The target is a lipocalin family protein from Galbibacter.

Target sequence: MKRFLFFSLLTLFITFTSCSNDDDGYTPYNQRLIGQWFLTGVTQNGMLTAPDECTSQTYLNFVNLEDVITQSYGKDMNDVCNSTAAEAFKYAVSENLQLVLFDDEEAFNIFDIIDLTGNELTIEDSGNGIQLVFQK

Starting nanobody, numbered sequentially along its chain: EVQLVESGGGLVQPGGSLRLSCAASGFTLSRSNLSWVRQAPGKGLEWVSYISSFFFLTNYADSVKGRFTISRDNSKNTLYLQMNSLRAEDTASYYCARWDPAKLAYDVWGQGTLVTVSS

Structure prediction before any mutation:
């Protein structure tokens, strides 16, 4: 029963992926990314953790097809909520479904796009395999 | 020239504390992904901790969680490793290294600083 249900879930996942327009590339990823996305989850070593009230203010705001604004929030050693300045970058999505954030001087960072729906974005930091879940 | 230079190593007793520094030059540390990596005498490299350029993301090896803290000071272009509750098995040369996400490899290494934990 569970093995059949697992295969059925895998089959449904394949069928669901085949029926989904969001991930087929018929709609450019840049257009689907437009909007403000807040951090709602961090996966480290396979464990999903919800951010605290400070860190959950962290966002990616894809302002248009080329520009993204981001601001990171986190608690310091004294449990005080701090942030970076809001920073603007150019962005692109590569053929290999990588989100590249860069400025005129150098490539700044590259994330793998793991999943993108109408209201959820999952990216992975290549340096340590940390996955970040954002929601609109 | 792109460089990383570690300092702050030395001899310390078990249970003691030490703070390592890694000064970056030739590139902006706040826009970089960095790790501390250590090598015990006669052993291979062991990853210790990571700090990302984004999202206040840090990660630690299980062997150091709760004892070590990675941080950075962007105004000084310097990475730190605060090491508390030191143990004999923490004895190693400690290196900072920059992760290159395009090459999926560390592309800049310091020459290391030796930490010896001994009574």
């Amino acid at each position: 029963m569970k093995r059949f249900l697992f295969f059925s879930l895998l089959t449904l996942f394949i069928t669901f992926t085949s029926c989904s327009n969001d991930d087929d590339g018929y709609t450019p990823y840049n257009q689907r990314l437009i909007g403000q996305w807040f951090l709602t989850g961090v996966t480290q070593n396979g464990m999903l953790t919800a951010p605290d009230e400070c860190t959950s203010q962290t966002y990616l705001n894809f302002v248009n097809l080329e520009d993204v604004i981001t601001q990171s929030y986190g608690k310091d050693m004294n449990d005080v909520c701090n942030s970076t300045a809001a920073e603007a970058f150019k962005y692109a999505v590569s053929e290999n479904l990588q989100l590249v954030l860069f400025d005129d001087e150098e490539a700044f960072n590259i994330f793998d796009i793991i999943d993108l729906t109408g209201n959820e974005l999952t990216i992975e930091d290549s340096g340590n395999g940390i996955q970040l879940v954002f929601q609109k | 020239e792109v460089q990383l230079v570690e300092s702050g190593g030395g001899l310390v007793q078990p249970g003691g504390s030490l703070r390592l520094s890694c000064a970056a030059s030739g590139f902006t540390l706040s826009r970089s992904n960095l790790s501390w990596v250590r090598q015990a005498p006669g052993k291979g490299l062991e990853w210790v901790s990571y700090i990302s350029s984004f999202f206040f993301l840090t990660n630690y090896a299980d062997s150091v969680k709760g004892r070590f803290t990675i941080s950075r000071d962007n105004s000084k272009n310097t990475l730190y490793l605060q090491m508390n509750s030191l143990r004999a098995e923490d004895t190693a040369s400690y290196y900072c290294a920059r992760w290159d996400p395009a090459k999926l490899a560390y592309d800049v290494w310091g020459q290391g600083t030796l930490v010896t934990v001994s009574s």

Nothing here comes from measurement; all structures and outcomes are predictions.

Is p.Pro101Glu affinity-enhancing, affinity-reducing or affinity-neutral? It is predicted to reduce affinity, so the starting design remains the reference. The CDR3 proline only grazes the target. Glutamate gains a hydrogen bond to the backbone of target Ile110, but brings its negative charge near target Asp125, and binder Trp99 loses its hydrogen bond to target Ser126. Repulsion may contribute, as may losing proline's rigidity.

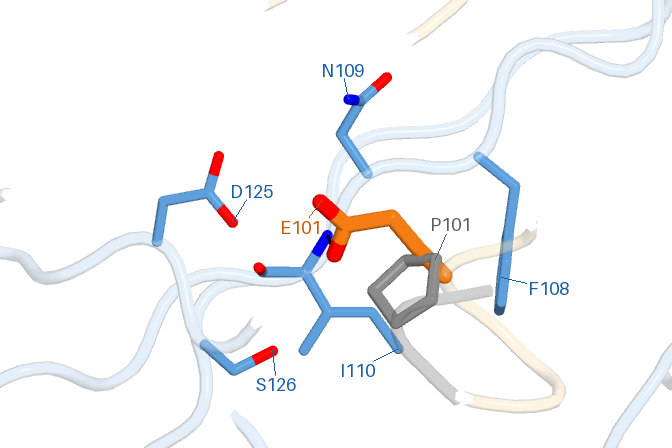
p.Pro101Glu near target Ile110, Asp125 and Ser126, with the old side chain gray, the new one orange and target residues blue. Only one of the repeated predictions is pictured each time, with dashes for its possible hydrogen bonds; the discussion ignores those that don't recur across predictions.

Does p.Leu104Arg make this nanobody a weaker binder? No, it is predicted to be stronger, and this design becomes the reference. The CDR3 leucine merely brushes target Ser126, whereas arginine forms a salt bridge with target Asp112. Its long, positively charged side chain seems to put an underused position to work.

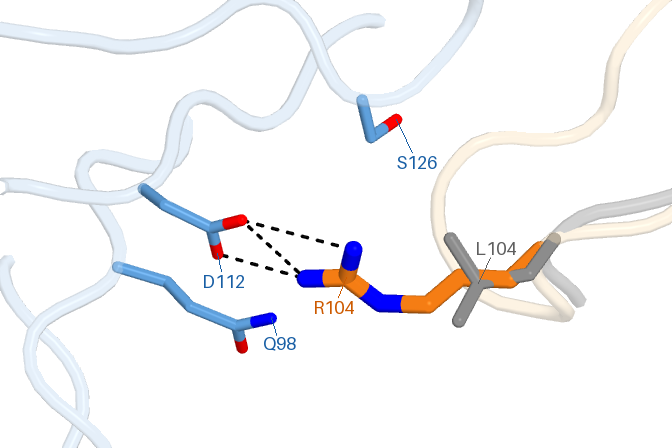
p.Leu104Arg with target Gln98, Asp112 and Ser126.

Should I prioritize p.Ser52Tyr when choosing which binders to make? No, predicted binding falls. Like the CDR2 serine, tyrosine hydrogen-bonds to target Asp125, and it adds packing there and against Asn128 and Ile130. But the binder shifts, and its Tyr50 loses its own hydrogen bond to Asp125. The ring is probably too bulky for this spot.

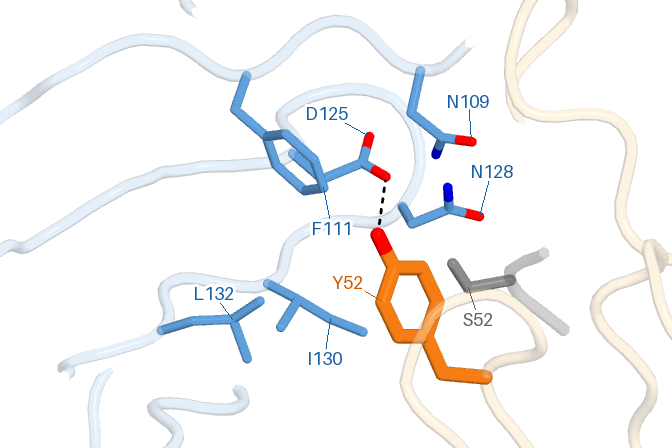
p.Ser52Tyr with target Asp125, Asn128 and Ile130.

Is p.Arg31Met + p.Phe56His better, worse or a tie? Worse, by prediction. In CDR1, methionine keeps contact with target Phe89 but cannot make arginine's salt bridges to Glu87 and Asp103. In CDR2, the smaller, more polar histidine largely gives up phenylalanine's packing against target Ser72, Tyr73, Gly74 and Thr84. Either loss could be responsible.

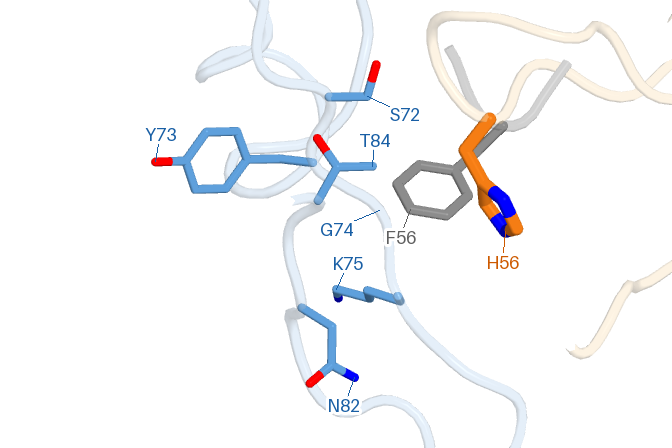
p.Phe56His with target Ser72, Tyr73, Gly74 and Thr84.

How should we categorise p.Phe55Arg + p.Pro101Met? As strongly affinity-reducing in the model. Binder Phe55, in CDR2, rests on a largely hydrophobic patch formed by target Thr58, Leu60, Phe111, Leu132 and Phe134. Arginine abandons it, and the neighbouring binder Phe54 loses much of its packing too, while the new methionine settles against target Ile110. A charge is a poor match for that patch, though the proline replacement may share the blame.

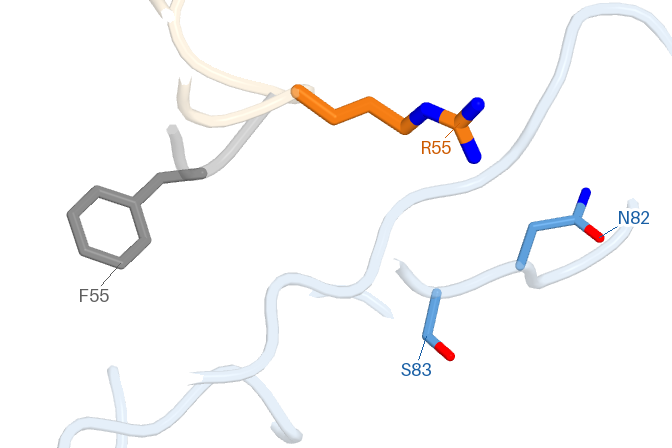
p.Phe55Arg with target Asn82 and Ser83, the old binder overlaid on the new pose.

Does p.Arg104Glu weaken binding? Yes, it is predicted to. Reversing the charge removes the salt bridge to target Asp112 and leaves glutamate only skimming target Gln98. Other contacts rearrange, including the loss of binder Trp99's hydrogen bond to target Ser126. Since arginine outperforms both leucine and glutamate, the positive charge is probably what counts.

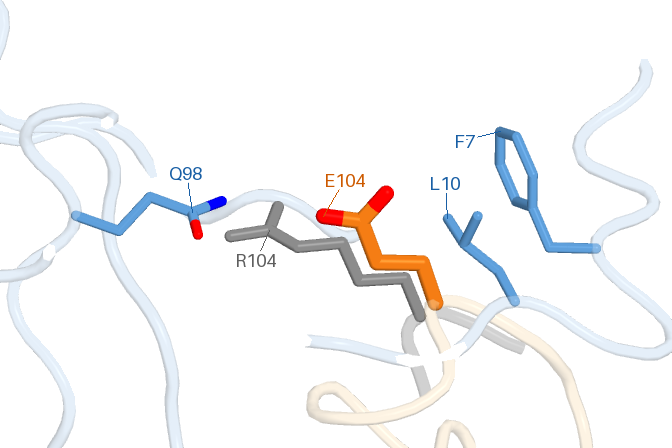
p.Arg104Glu with target Phe7, Leu10 and Gln98, the old binder overlaid on the new pose.

Does p.Phe54Tyr + p.Leu57Phe deserve priority? No, binding is expected to fall. Both replacements enlarge CDR2 side chains. Tyrosine keeps target Phe89 and Phe108 and picks up Thr70, but loses Leu101 and Phe111, while the new phenylalanine trades target Leu132 for Val42. A hydroxyl may be unwelcome among such nonpolar residues, but the pair's effects cannot be separated.

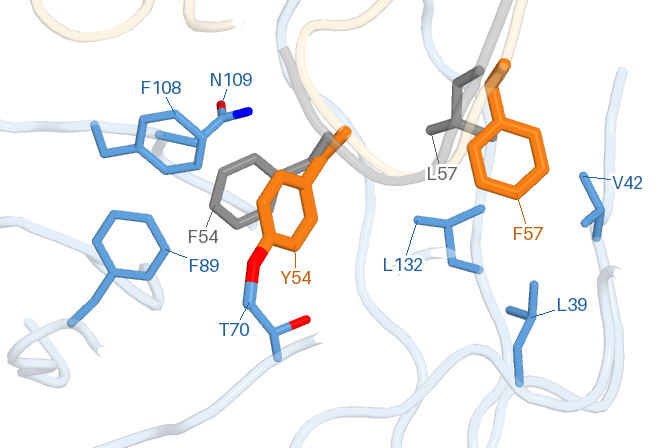
p.Phe54Tyr + p.Leu57Phe with target Val42, Thr70, Phe89, Phe108 and Leu132.

Which tag fits p.Phe54Leu: better, worse or tie? The prediction is better, and this design becomes the reference. Leucine holds on to target Phe108 and Phe111 while letting go of Phe89 and Leu101. Binder Arg31 gains packing against target Asp103, and binder Ser52 loses its hydrogen bond to target Asp125. These contacts do not readily explain the gain; perhaps a smaller hydrophobic side chain fits more comfortably.

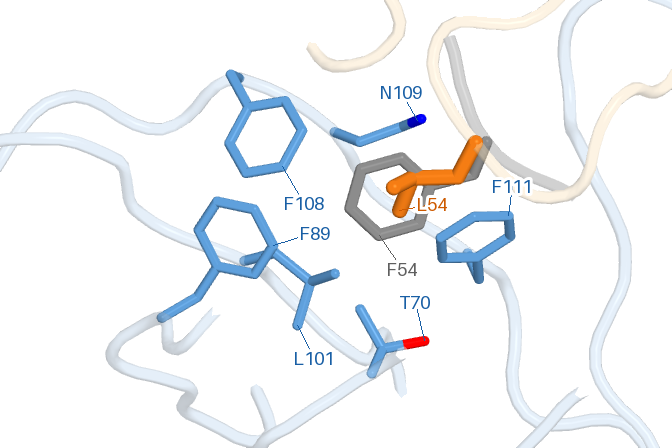
p.Phe54Leu with target Phe89, Leu101, Phe108 and Phe111.

Does p.Ala102Phe enhance affinity, reduce it or leave it alone? It is predicted to be about neutral, so the reference keeps alanine. That small CDR3 residue hardly reaches target Ile110, whereas phenylalanine spreads across Val100, Ala107, Phe108, Asn109 and Ile110. The ring evidently has room, but the contacts do not reveal why the extra packing brings no clear benefit.

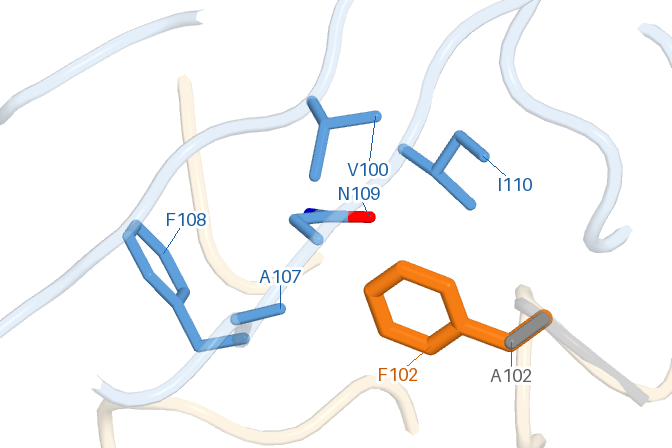
p.Ala102Phe with target Val100, Ala107, Phe108, Asn109 and Ile110.

Is the binder weaker with p.Phe55Leu? Yes, in the model it is. Leucine makes only glancing contact with the hydrophobic patch that phenylalanine covers, and the backbone hydrogen bond to target Ser72 disappears. Binder Leu54 gains packing against target Phe89 and Leu101, apparently too little to compensate. Position 55 seems to need the ring's size and shape as well as its hydrophobicity.

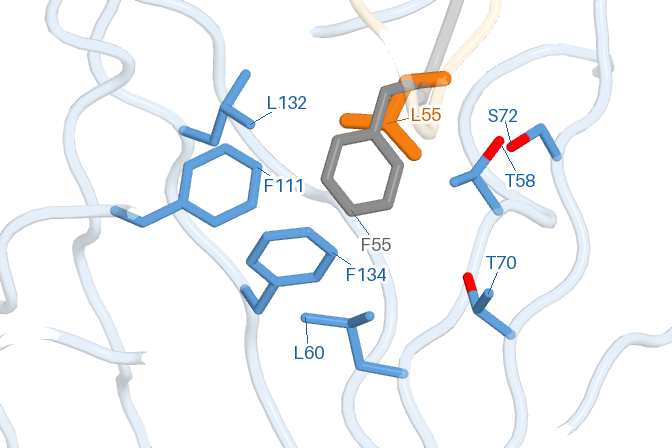
p.Phe55Leu with target Thr58, Leu60, Ser72, Phe111, Leu132 and Phe134.

Should p.Phe55Tyr go to the front of the queue? No, predicted binding drops. Tyrosine preserves the backbone hydrogen bond to target Ser72 and packs against that residue, but leaves the hydrophobic patch. Binder Asn33 also loses its hydrogen bond to target Asn109. The only chemical addition is a hydroxyl, which suggests the patch cannot accommodate a polar tip.

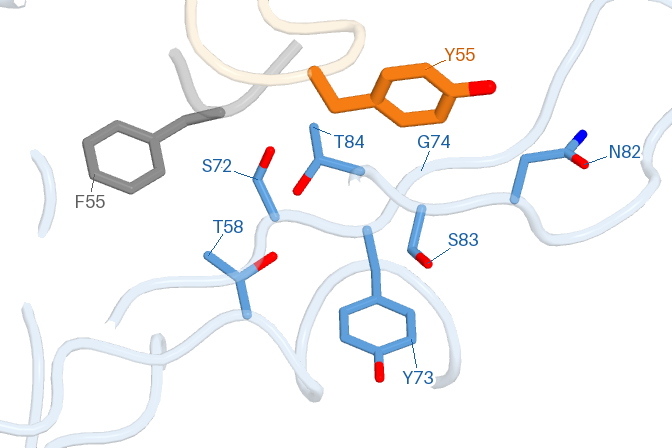
p.Phe55Tyr with target Thr58, Ser72, Tyr73 and Gly74.

Better, worse or a tie for p.Arg31Asp? Worse, as computed. Aspartate still packs against target Phe108, but loses arginine's contact with Phe89 and its salt bridges to Glu87 and Asp103. This acidic corner of the target appears to favor a long, positive side chain, which also fits the earlier design containing methionine.

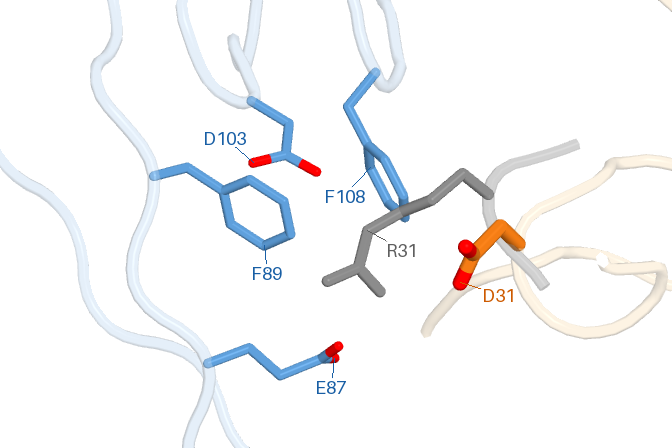
p.Arg31Asp with target Glu87, Phe89, Asp103 and Phe108.

Which affinity category does p.Phe56Thr fall into? Affinity-reducing, according to the prediction. Phenylalanine lies against target Ser72, Tyr73, Gly74 and Thr84, while threonine finds no lasting contact. Binder Arg31 loses packing as well. Threonine is probably too short, and together with the histidine design it suggests this surface prefers a broad, nonpolar ring.

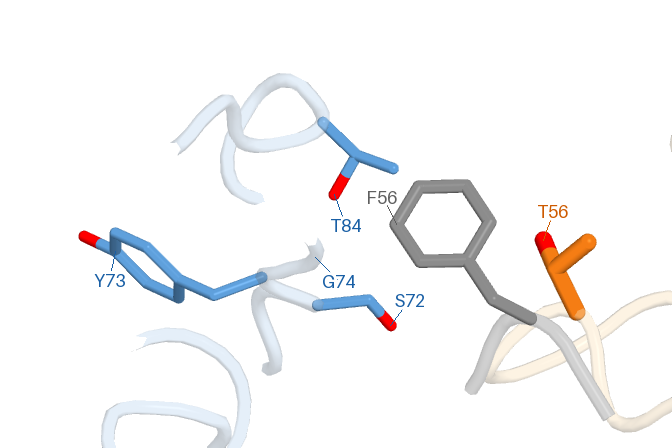
p.Phe56Thr with target Ser72, Tyr73, Gly74 and Thr84.

Does p.Pro101Ile make for a weaker binder? Yes, it is predicted to be far weaker. Isoleucine packs against target Ile110 just as proline does, so the direct contact explains little. Elsewhere, binder Tyr50 loses packing against target Asp125 and binder Trp99 loses its hydrogen bond to target Ser126. Glutamate causes those same losses, hinting that proline's constrained backbone holds CDR3 in a useful shape.

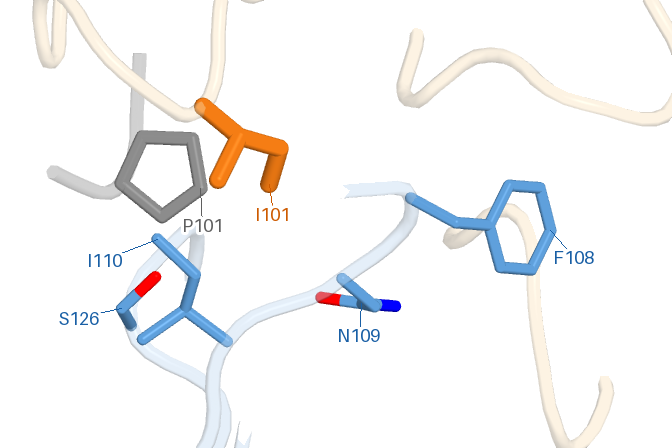
p.Pro101Ile with target Phe108, Asn109, Ile110 and Ser126.

Should I prioritize p.Ser52Pro + p.Ala102Phe? Yes, predicted binding rises, and both replacements enter the reference. Proline, like serine in the previous reference, only brushes target Asp125, and phenylalanine again covers target Val100 and Ala107 through Ile110. Binder Phe55 now reaches target Ile123 and binder Leu57 reaches target Val42, although hydrogen bonds to target Gln44 are lost. Since p.Ala102Phe alone is a tie, the gain seems to require the proline, which may steady CDR2. Whether it also requires the phenylalanine is untested.

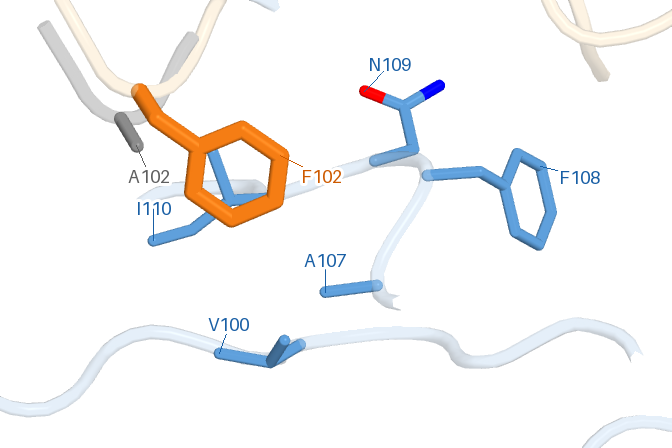
p.Ala102Phe with target Val100, Ala107, Phe108, Asn109 and Ile110.

How should we tag p.Leu54Asn: better, worse or tie? The model says worse. Leucine packs against target Phe89, Phe108 and Phe111, whereas asparagine only skims Thr70, Ser72 and Phe89. Next door, binder Phe55 loses target Ile123 and Phe134. The old and new side chains are similar in size, so polarity is the likely problem in this aromatic cluster.

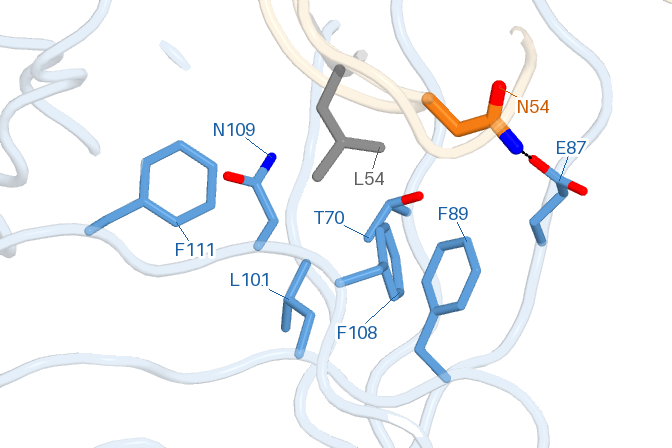
p.Leu54Asn with target Thr70, Phe89, Phe108 and Phe111.

Is p.Ser53Ile enhancing, reducing or neutral for affinity? It is predicted to be affinity-reducing. The CDR2 serine hydrogen-bonds to target Asn109, and isoleucine exchanges that bond for packing against Phe108 and Asn109. Binder Leu54, Phe55 and Pro101 all lose some packing. The branched side chain may crowd its neighbours while depriving the asparagine of a polar partner.

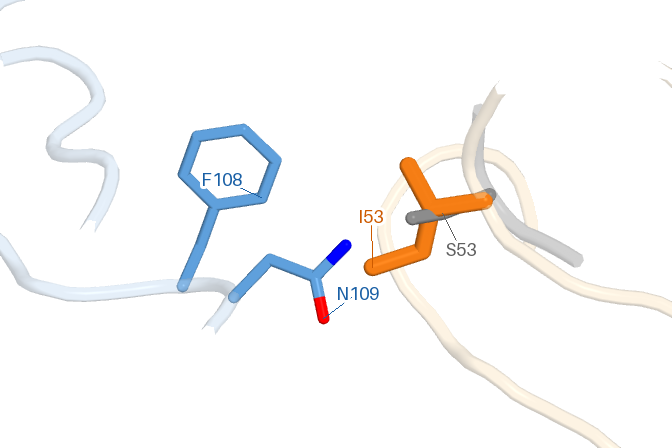
p.Ser53Ile with target Phe108 and Asn109.

Does p.Phe55Leu + p.Pro101Val weaken the binder? Yes, weaker binding is predicted. This time leucine keeps the backbone hydrogen bond to target Ser72 and packs against Phe111, Leu132 and Phe134, but misses Thr58, Leu60 and Ile123. Valine retains proline's contact with target Asn109 and loses Ile110. The result agrees with earlier replacements at both positions, though neither can be singled out here.

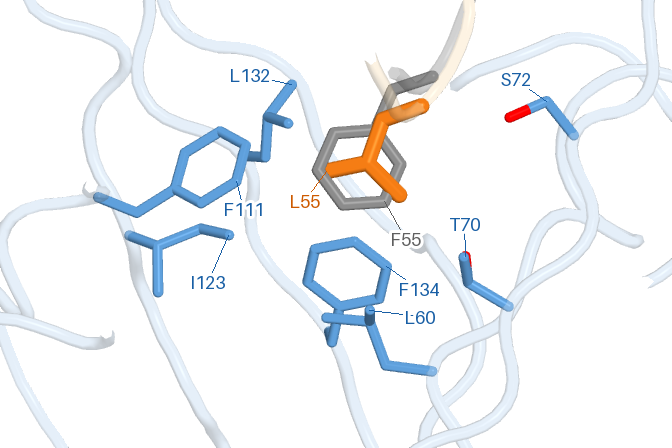
p.Phe55Leu with target Leu60, Ser72, Phe111, Ile123, Leu132 and Phe134.

The best design overall carries p.Ser52Pro + p.Phe54Leu + p.Ala102Phe + p.Leu104Arg. It is predicted to bind far better than the starting nanobody, with a confidently modelled interface.

Its sequence: EVQLVESGGGLVQPGGSLRLSCAASGFTLSRSNLSWVRQAPGKGLEWVSYIPSLFFLTNYADSVKGRFTISRDNSKNTLYLQMNSLRAEDTASYYCARWDPFKRAYDVWGQGTLVTVSS

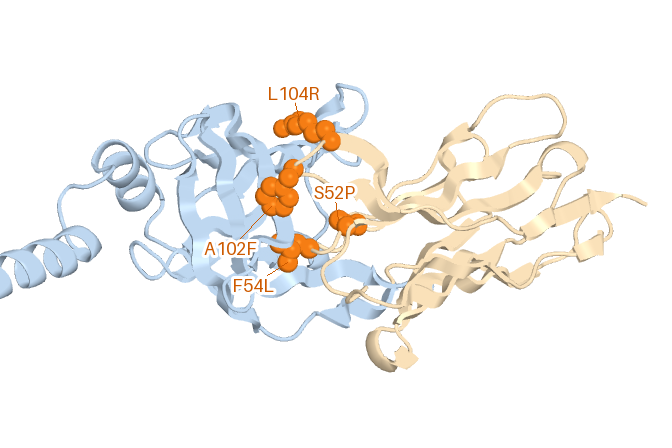
The final complex, with the target pale blue, the binder pale orange and side chains that differ from the start shown as orange spheres.

For this target, the predictions favor a hydrophobic CDR2 supported by well-placed charges. Binder position 55 wants phenylalanine on the patch around target Leu60, Phe111, Leu132 and Phe134. Position 54 does best with leucine among the target's phenylalanines, and position 56 with phenylalanine beside target Tyr73. Arginines suit binder position 31, facing target Glu87 and Asp103, and position 104, facing target Asp112.

The predictions also favor keeping binder Ser53 for its hydrogen bond to target Asn109, keeping Pro101, and pairing Pro52 with Phe102. Binder Tyr50 and Trp99, never replaced, supply hydrogen bonds to target Asp125 and Ser126. What to avoid, by the same predictions, is polarity at binder positions 54 to 56, a smaller side chain at 55, bulk at 52 or 53, and acidic residues at 31, 101 or 104.